Student: The target is bacterial thioredoxin: MADKLTHLTDDNFEQTISQGVTLVDFYATWCGPCRMIAPIVEQLATMVQGKARVAKLDIDQAQQTTASLQITSVPTLIVFKDGKEVKRVVGVKDLDYLLNLVQSFG

The starting binder is a nanobody, numbered sequentially along its chain: QVQLVESGGGVVQPGRSLRLSCAASGSGFSIIEMGWYRQAPGKQRELVASIRSRTGRTNYADSVKGRFTISRDNSKNTMYLQMNSLKPEDTAVYYCYADVRLLDSDDVYPLASYWGQGTQVTVSS

Predicted structure:
Amino acid sequence: MADKLTHLTDDNFEQTISQGVTLVDFYATWCGPCRMIAPIVEQLATMVQGKARVAKLDIDQAQQTTASLQITSVPTLIVFKDGKEVKRVVGVKDLDYLLNLVQSFG
Amino acid sequence: QVQLVESGGGVVQPGRSLRLSCAASGSGFSIIEMGWYRQAPGKQRELVASIRSRTGRTNYADSVKGRFTISRDNSKNTMYLQMNSLKPEDTAVYYCYADVRLLDSDDVYPLASYWGQGTQVTVSS
């Protein structure tokens, strides 16, 4: 499966979310539910290409961003609009849910 | 809401033992799996051990098999990691985690994972 998602780190996070609508999948490699949602997030990225950005962030690799956003569970999905958090949801979500969520801000 | 609190870390000499504890607290969840992950300075994170709540099935990283034992006291929502024959290579921050079902969720898949703040284990002479 080709990886269509932007991988966020502490170095590129702020720049990536600064303009437009960006959904970020906060995950960890040890997280079972994160593996369940991963293919759904990849499908979302394809469906919203050109209208919104879909990215992922490993909370154990991007520890400063994780702490500053106070991420306490995974998966956590956050939608940013022009650099500002506009919605946060916790846990596995289906594709229709995520698509509606992203499009509501786009 | 789920909170995980680790304890039992410390500084020990090679060959000695430590026992880590992880207590899960809060309401509105049931635990599916608990386990331990560690990260040493300059190294990638490593899954150490896990235990399934319903079956008690365990899994261990090869680097710790035969030395570490994971167990759980379901009556106290507490998980333990007995670490025997500790080596300098075991030096790391140890995090407990839990995969949970969120009981108050309207989601189709009410699954999420939580982790603690970590406890330092240092093995040095």
């Amino acid at each position: 499966m080709a990886d269509k998602l932007t991988h966020l780190t502490d170095d590129n996070f702020e720049q990536t979310i600064s303009q437009g609508v960006t959904l970020v999948d906060f995950y960890a490699t040890w997280c079972g539910p994160c593996r369940m949602i991963a293919p759904i997030v990849e499908q979302l990225a394809t469906m919203v290409q050109g209208k919104a950005r879909v990215a992922k962030l490993d909370i154990d690799q991007a520890q400063q961003t994780t702490a500053s956003l106070q991420i306490t569970s995974v998966p956590t999905l956050i939608v940013f609009k022009d650099g500002k958090e506009v919605k946060r949801v916790v846990g596995v979500k289906d594709l229709d849910y995520l698509l509606n969520l992203v499009q509501s801000f786009g | 809401q789920v909170q995980l609190v680790e304890s039992g870390g410390g500084v020990v000499q090679p060959g000695r033992s430590l026992r880590l504890s992880c207590a899960a607290s809060g309401s509105g969840f049931s635990i599916i799996e608990m386990g331990w992950y560690r990260q040493a300075p300059g190294k990638q994170r490593e899954l150490v051990a896990s235990i399934r709540s319903r079956t008690g099935r365990t899994n261990y990283a090869d680097s710790v098999k035969g030395r570490f034992t994971i167990s759980r006291d379901n009556s106290k929502n507490t998980m333990y990691l007995q670490m025997n024959s500790l080596k300098p290579e075991d030096t790391a921050v140890y995090y407990c985690y839990a995969d949970v079902r969120l009981l108050d969720s309207d989601d189709v898949y009410p699954l999420a994972s939580y982790w603690g703040q970590g406890t330092q284990v240092t093995v040095s002479s």

Tutor: All the structures and binding effects we discuss come from computation rather than measurement.

Student: The first trial is Tyr97→Leu + Ser113→His, in the binder's CDR3 loop. Tyr97 rests against target Trp30, while Ser113 touches target Cys31 and forms a backbone hydrogen bond with Val74. What does the pair do to binding?

Tutor: It greatly weakens predicted binding. Leu97 still meets Trp30, and His113 spreads onto the target's Trp30, Pro33 and Val74, but binder Asp99 and Leu111 lose touch with target Pro33 and Met36, respectively. Histidine may crowd the site, though either mutation could be responsible.

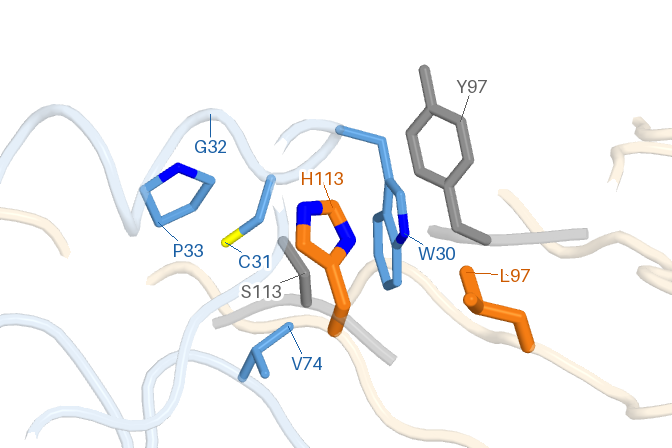
Tyr97→Leu + Ser113→His beside target Trp30, Cys31, Pro33 and Val74, with old side chains gray, new ones orange and target residues blue. These views use one predicted model apiece and draw its polar contacts as dashes; the discussion ignores those that don't recur across predictions.

Student: Say what Leu102→Lys + Asp107→Thr does to the interaction. Both are in CDR3, where Leu102 has no lasting target contact and Asp107 forms a salt bridge with target Lys93.

Tutor: It loosens the modelled interaction. Neither new residue holds onto the target, and binder Tyr109 slips off target Val92. Losing the charge pair is a plausible cause, though Lys102 may contribute.

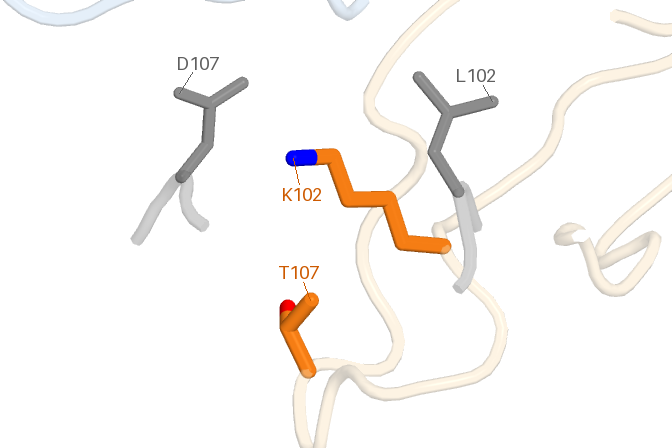
Leu102→Lys + Asp107→Thr, with the old binder overlaid on the new pose and no target residue near enough to draw.

Student: How would binding shift with Asp107→Ser + Leu111→Tyr? Besides Asp107's salt bridge, this involves CDR3's Leu111, which lies against Pro33 and Met36 on a target helix and hydrogen-bonds to Val92, backbone to backbone.

Tutor: It would likely weaken sharply. The prediction settles on no reliable arrangement, so I can't describe new contacts or divide the blame.

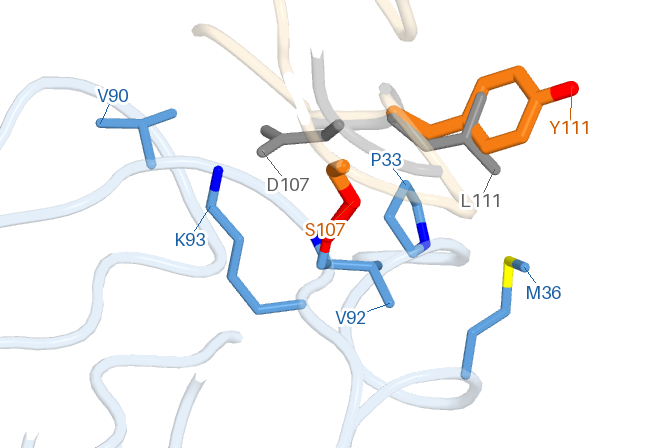
Asp107→Ser + Leu111→Tyr near target Pro33, Met36, Val92 and Lys93.

Student: True or false: Ser113→Ala, at the position touching target Cys31 and Val74, would outperform the parent sequence.

Tutor: True, it is predicted to bind better, and it becomes the parent sequence. Alanine keeps the Cys31 contact and the backbone bond to Val74, so the contacts don't explain the gain. Perhaps this fairly nonpolar spot prefers a methyl group to a hydroxyl, which is costly to bury without a partner.

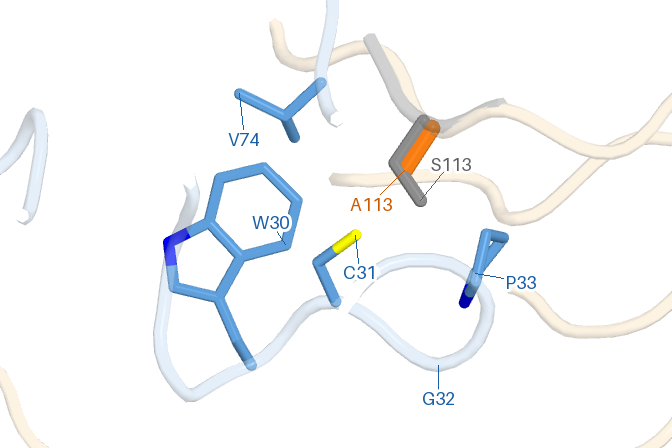
Ser113→Ala beside target Trp30, Cys31, Pro33 and Val74.

Student: Should Asp99→Thr + Ala113→His count as a gain-of-binding variant? In this parent, CDR3's Asp99 touches target Pro33 and hydrogen-bonds to the backbone of Gly32, while Ala113 sits against Cys31.

Tutor: No, it is predicted to lose a great deal, and no dependable pose emerges. His113 has now appeared in two poor variants, which casts suspicion on it without isolating it.

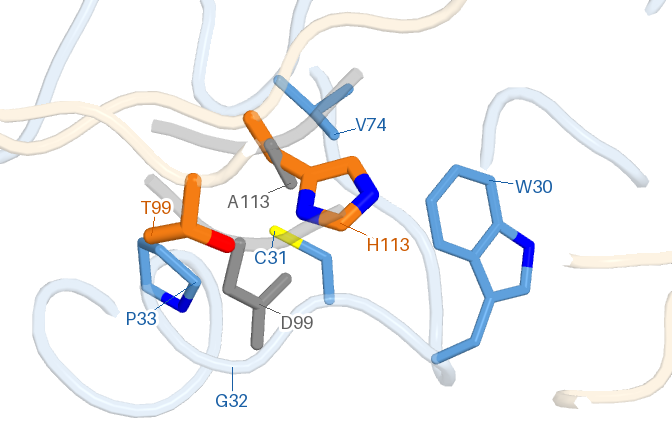
Asp99→Thr + Ala113→His near target Cys31, Gly32, Pro33 and Val74.

Student: What would you expect from Asp99→Asn + Leu111→Glu? Both original residues touch target Pro33, and Leu111 also reaches Met36 and Val92.

Tutor: Expect much weaker binding. Asn99 only grazes Pro33, and Glu111 just brushes the target's Pro33, Gly91 and Val92. A carboxylate is probably a poor match for the greasy surface leucine covers, although Asn99 may share the cost.

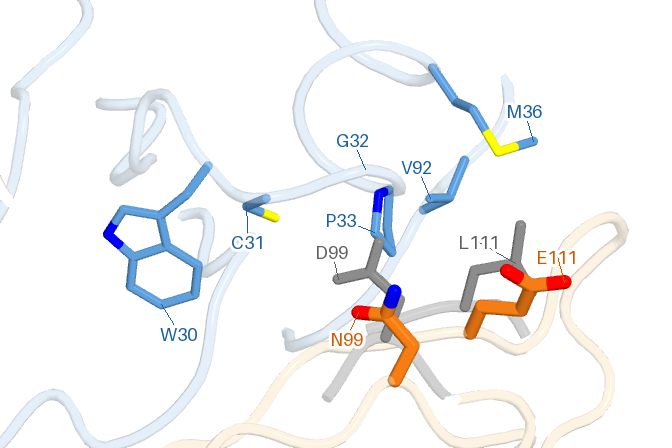
Asp99→Asn + Leu111→Glu near target Gly32, Pro33, Met36 and Val92.

Student: What does Ala112→Lys + Tyr114→Trp do to binding? In CDR3, Ala112 lightly brushes the target's Pro33, Val74, Pro75, Val90 and Gly91, and Tyr114 leans on target Ser73.

Tutor: It weakens predicted binding. Lys112 reaches Val90, Trp114 stays on Ser73, and binder Gln39 picks up a hydrogen bond to target Gln63. Those contacts don't account for the loss, but a long, charged side chain may fit badly in alanine's nonpolar surroundings.

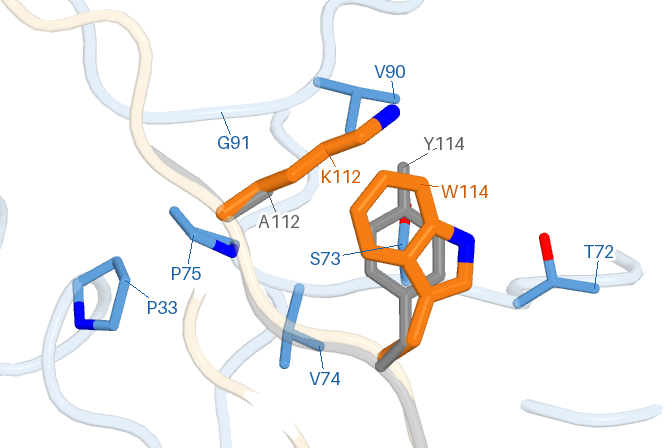
Ala112→Lys + Tyr114→Trp near target Ser73, Val74, Pro75 and Val90.

Student: At those same positions, one beside target Val90 and the other on Ser73, say what Ala112→Phe + Tyr114→His does to the interaction.

Tutor: It loosens the computed interaction considerably. Yet Phe112 meets Ser73 and Val90, His114 hydrogen-bonds to target Ser73 and the Thr72 backbone, and binder Trp115 adds a backbone bond to Thr72. Extra contacts need not mean a better fit, and these may reflect a loop displaced by the ring at 112.

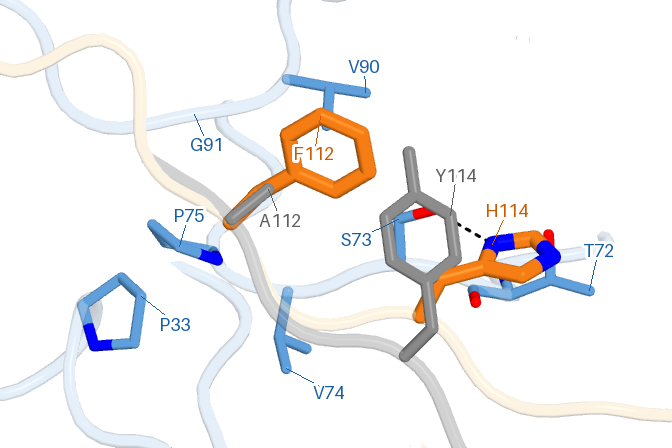
Ala112→Phe + Tyr114→His near target Thr72, Ser73, Pro75 and Val90.

Student: How would binding shift with Asp107→Gly alone, at the residue paired with target Lys93?

Tutor: It would likely weaken. Gly107 makes no lasting target contact. With nothing else mutated, this suggests the salt bridge helps in this parent, though glycine's flexibility could also cost something.

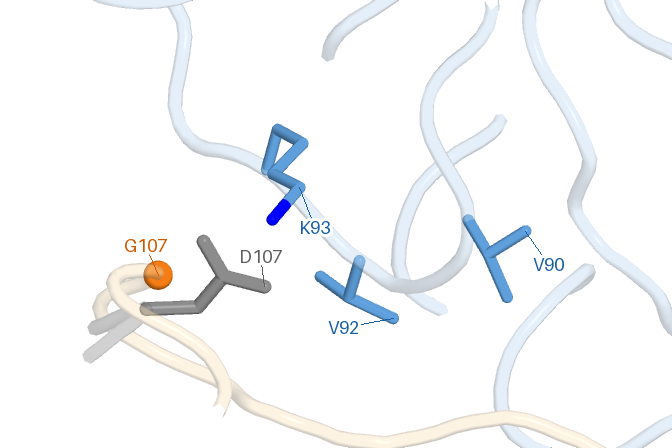
Asp107→Gly near target Val90, Val92 and Lys93.

Student: True or false: Ala112→Tyr, replacing the residue that skims target Pro75, Val90 and Gly91, would outperform the parent sequence.

Tutor: False, it is predicted to underperform. Tyr112 presses against Val90 and Gly91, and the binder's framework gains hydrogen bonds to target Asp60 and Thr29, but binder Leu111 loses its backbone bond to target Val92. Bulk here seems to pry the neighboring backbone away, and the lysine and phenylalanine results also fit a preference for something small.

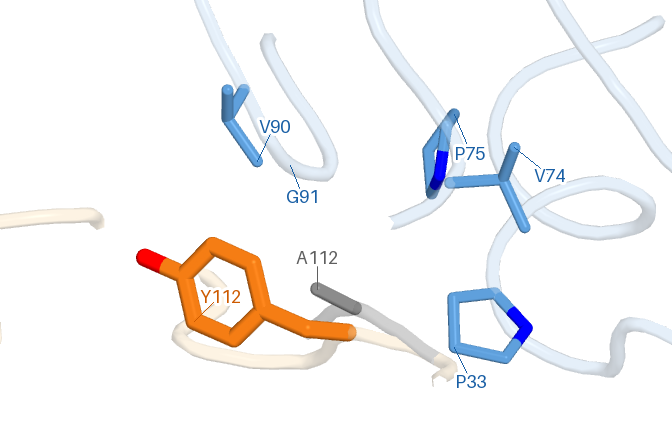
Ala112→Tyr beside target Pro33, Pro75, Val90 and Gly91.

Student: Is Tyr97→Leu + Asp107→Pro a gain-of-binding variant? The binder's Tyr97 lies on target Trp30, and its Asp107 pairs with Lys93.

Tutor: No, predicted binding falls steeply. Leu97 keeps touching Trp30, but Pro107 only skims target Val92 and Lys93. Binder Asp99 and Leu111 again lose Pro33 and Met36, as in the first trial. Since both variants carry Leu97, losing the ring may shift the binder, on top of the missing salt bridge.

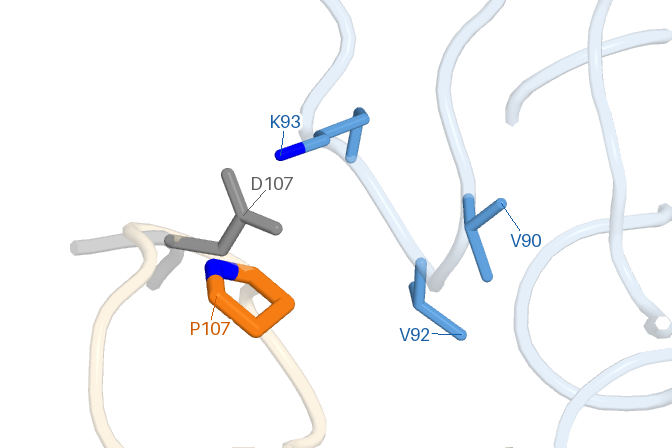
Asp107→Pro near target Val90, Val92 and Lys93.

Student: What would you expect from Leu111→Tyr by itself, where leucine covers target Pro33 and Met36 and bonds to the Val92 backbone?

Tutor: Expect far weaker binding. Tyrosine retains all those contacts, so they don't reveal why. I infer that the patch suits leucine's compact, branched shape better than a long ring with a polar tip.

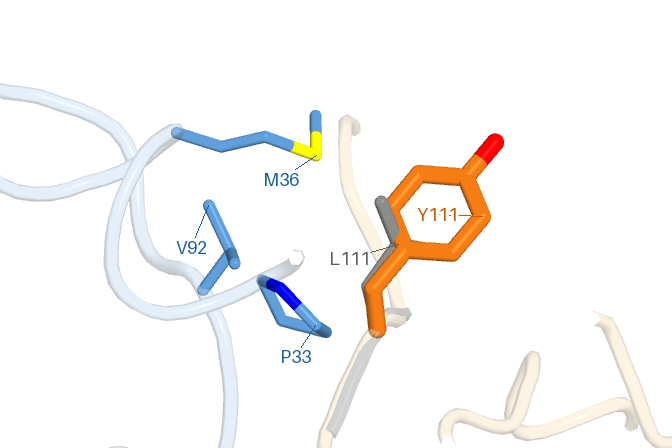
Leu111→Tyr beside target Pro33, Met36 and Val92.

Student: What does Asp99→Glu do to binding, given that aspartate touches target Pro33 and hydrogen-bonds to Gly32?

Tutor: It weakens modelled binding. Glu99 still touches Pro33 but loses the hydrogen bond. The charge is unchanged, so the extra length is probably awkward this close to the target's backbone.

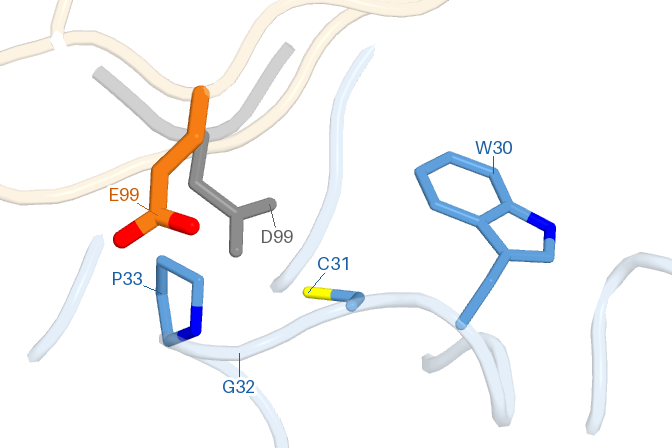
Asp99→Glu beside target Trp30, Cys31, Gly32 and Pro33.

Student: Say what Tyr97→Phe does to the interaction, at the ring resting on target Trp30.

Tutor: Nothing notable; the predicted interaction holds, and the parent keeps its tyrosine. Phe97 rests on Trp30 too, which suggests that the ring supplies the contact and the hydroxyl is dispensable.

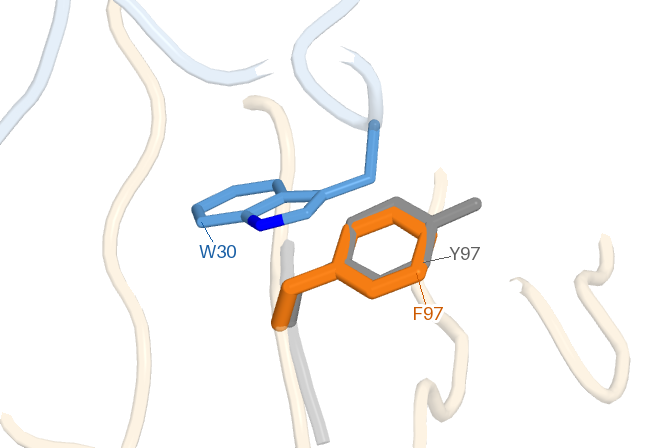
Tyr97→Phe beside target Trp30.

Student: How would binding shift with Ala113→Tyr, where alanine touches target Cys31 and bonds to the Val74 backbone?

Tutor: It would likely weaken a great deal. Tyr113 keeps both contacts and adds target Trp30 and Pro33, but in the binder's framework Tyr37 leaves Trp30 and Arg45 loses its salt bridge to target Asp60. A large ring appears to act as a wedge, which would fit the histidine variants as well.

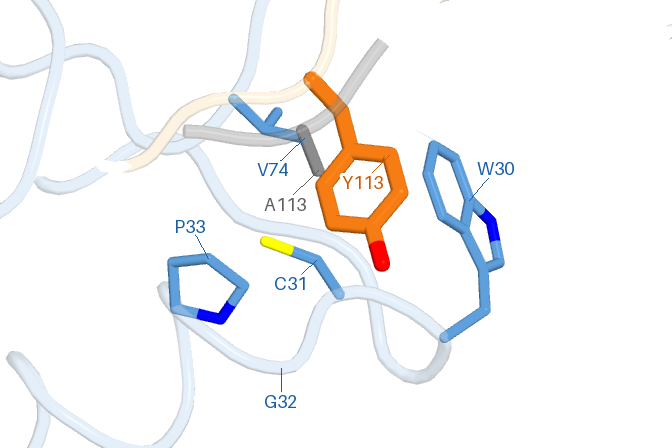
Ala113→Tyr beside target Trp30, Cys31, Pro33 and Val74.

Student: True or false: Asp99→Thr + Tyr109→Gly would outperform the parent sequence. Asp99 contacts target Gly32 and Pro33, and CDR3's Tyr109 lies against target Met36 and Val92.

Tutor: True, it is predicted to bind better, and it becomes the parent sequence. Thr99 keeps Pro33 without the Gly32 hydrogen bond, and Gly109 has no lasting target contact. Meanwhile binder Pro110 settles onto target Gly91, and framework Leu47 onto Trp30. Glycine may let the loop reseat, or threonine may avoid burying a charge, but neither mutation can be credited alone. Thr99's presence here also points to His113 as the likelier problem in their earlier pairing.

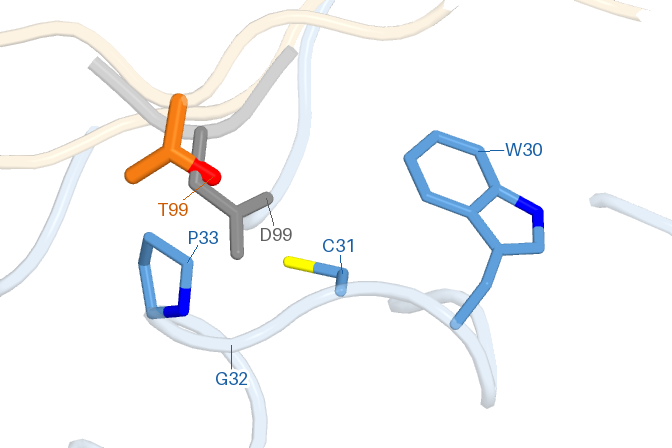
Asp99→Thr beside target Trp30, Cys31, Gly32 and Pro33.

Student: Should Pro110→Phe count as a gain-of-binding variant? This CDR3 proline now sits against target Gly91.

Tutor: No, it loses much of its predicted binding. Phe110 leaves Gly91 for target Lys93. Proline restricts the backbone and can nestle close to a glycine, and phenylalanine probably does neither job here.

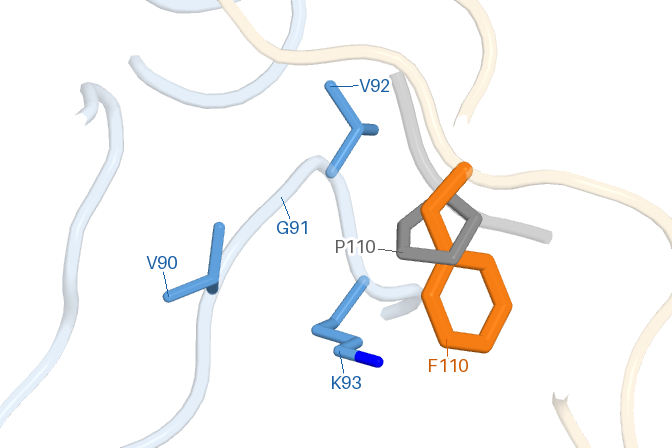
Pro110→Phe near target Val90, Gly91, Val92 and Lys93.

Student: What would you expect if that proline on target Gly91 took the mutation Pro110→Met?

Tutor: Expect much weaker binding. Met110 merely grazes target Val92. A flexible chain fares poorly just as a ring does, so proline's shape and stiffness seem to matter more than hydrophobicity.

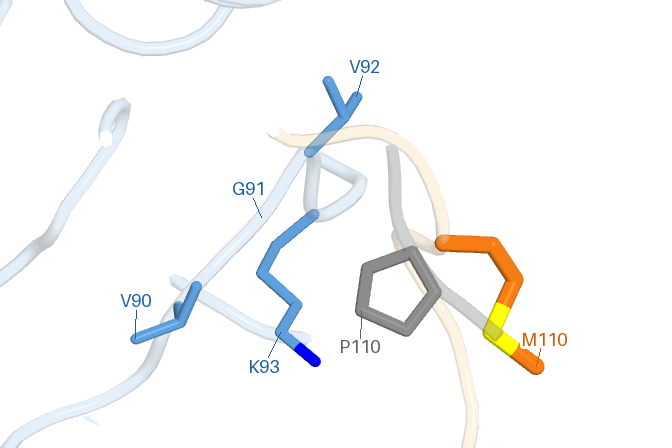
Pro110→Met near target Val90, Gly91, Val92 and Lys93.

Student: Which design comes out best overall?

Tutor: The one carrying Asp99→Thr + Tyr109→Gly + Ser113→Ala. It has a confidently modelled interface and is predicted to bind far better than the starting nanobody.

Its sequence is: QVQLVESGGGVVQPGRSLRLSCAASGSGFSIIEMGWYRQAPGKQRELVASIRSRTGRTNYADSVKGRFTISRDNSKNTMYLQMNSLKPEDTAVYYCYATVRLLDSDDVGPLAAYWGQGTQVTVSS

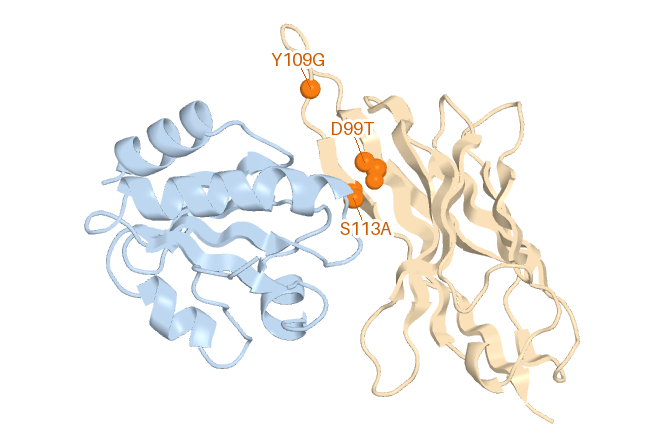
The whole final complex, with the target pale blue, the binder pale orange and the side chains that differ from the start as orange spheres.

Student: So what does this target want from a binder?

Tutor: The predictions favor nonpolar cover for the target's Trp30, supplied by binder Tyr37, Leu47, Tyr97 and Trp115, with either tyrosine or phenylalanine at 97. Trp115 also spans target Ile59 and Thr72 to Val74, binder Tyr114 rests on Ser73, and binder Arg45 pairs with Asp60. Of these, the framework positions are never mutated, so their importance is inferred from contacts alone.

In CDR3, the predictions favor a close fit: proline at 110 against target Gly91, leucine at 111 on Pro33 and Met36, and alanines at 112 and 113, with backbone bonds from 111 to target Val92 and from 113 to Val74. A short residue suits 99, with threonine favored in combination with glycine at 109. Aspartate at 107 appears useful in the earlier parents, although its salt bridge to target Lys93 is not among the final contacts.

They argue against bulk at 112 or 113, replacing Pro110, tyrosine or probably a charge at 111, and a longer acid at 99. On this surface, a larger side chain often adds contacts while lowering predicted binding.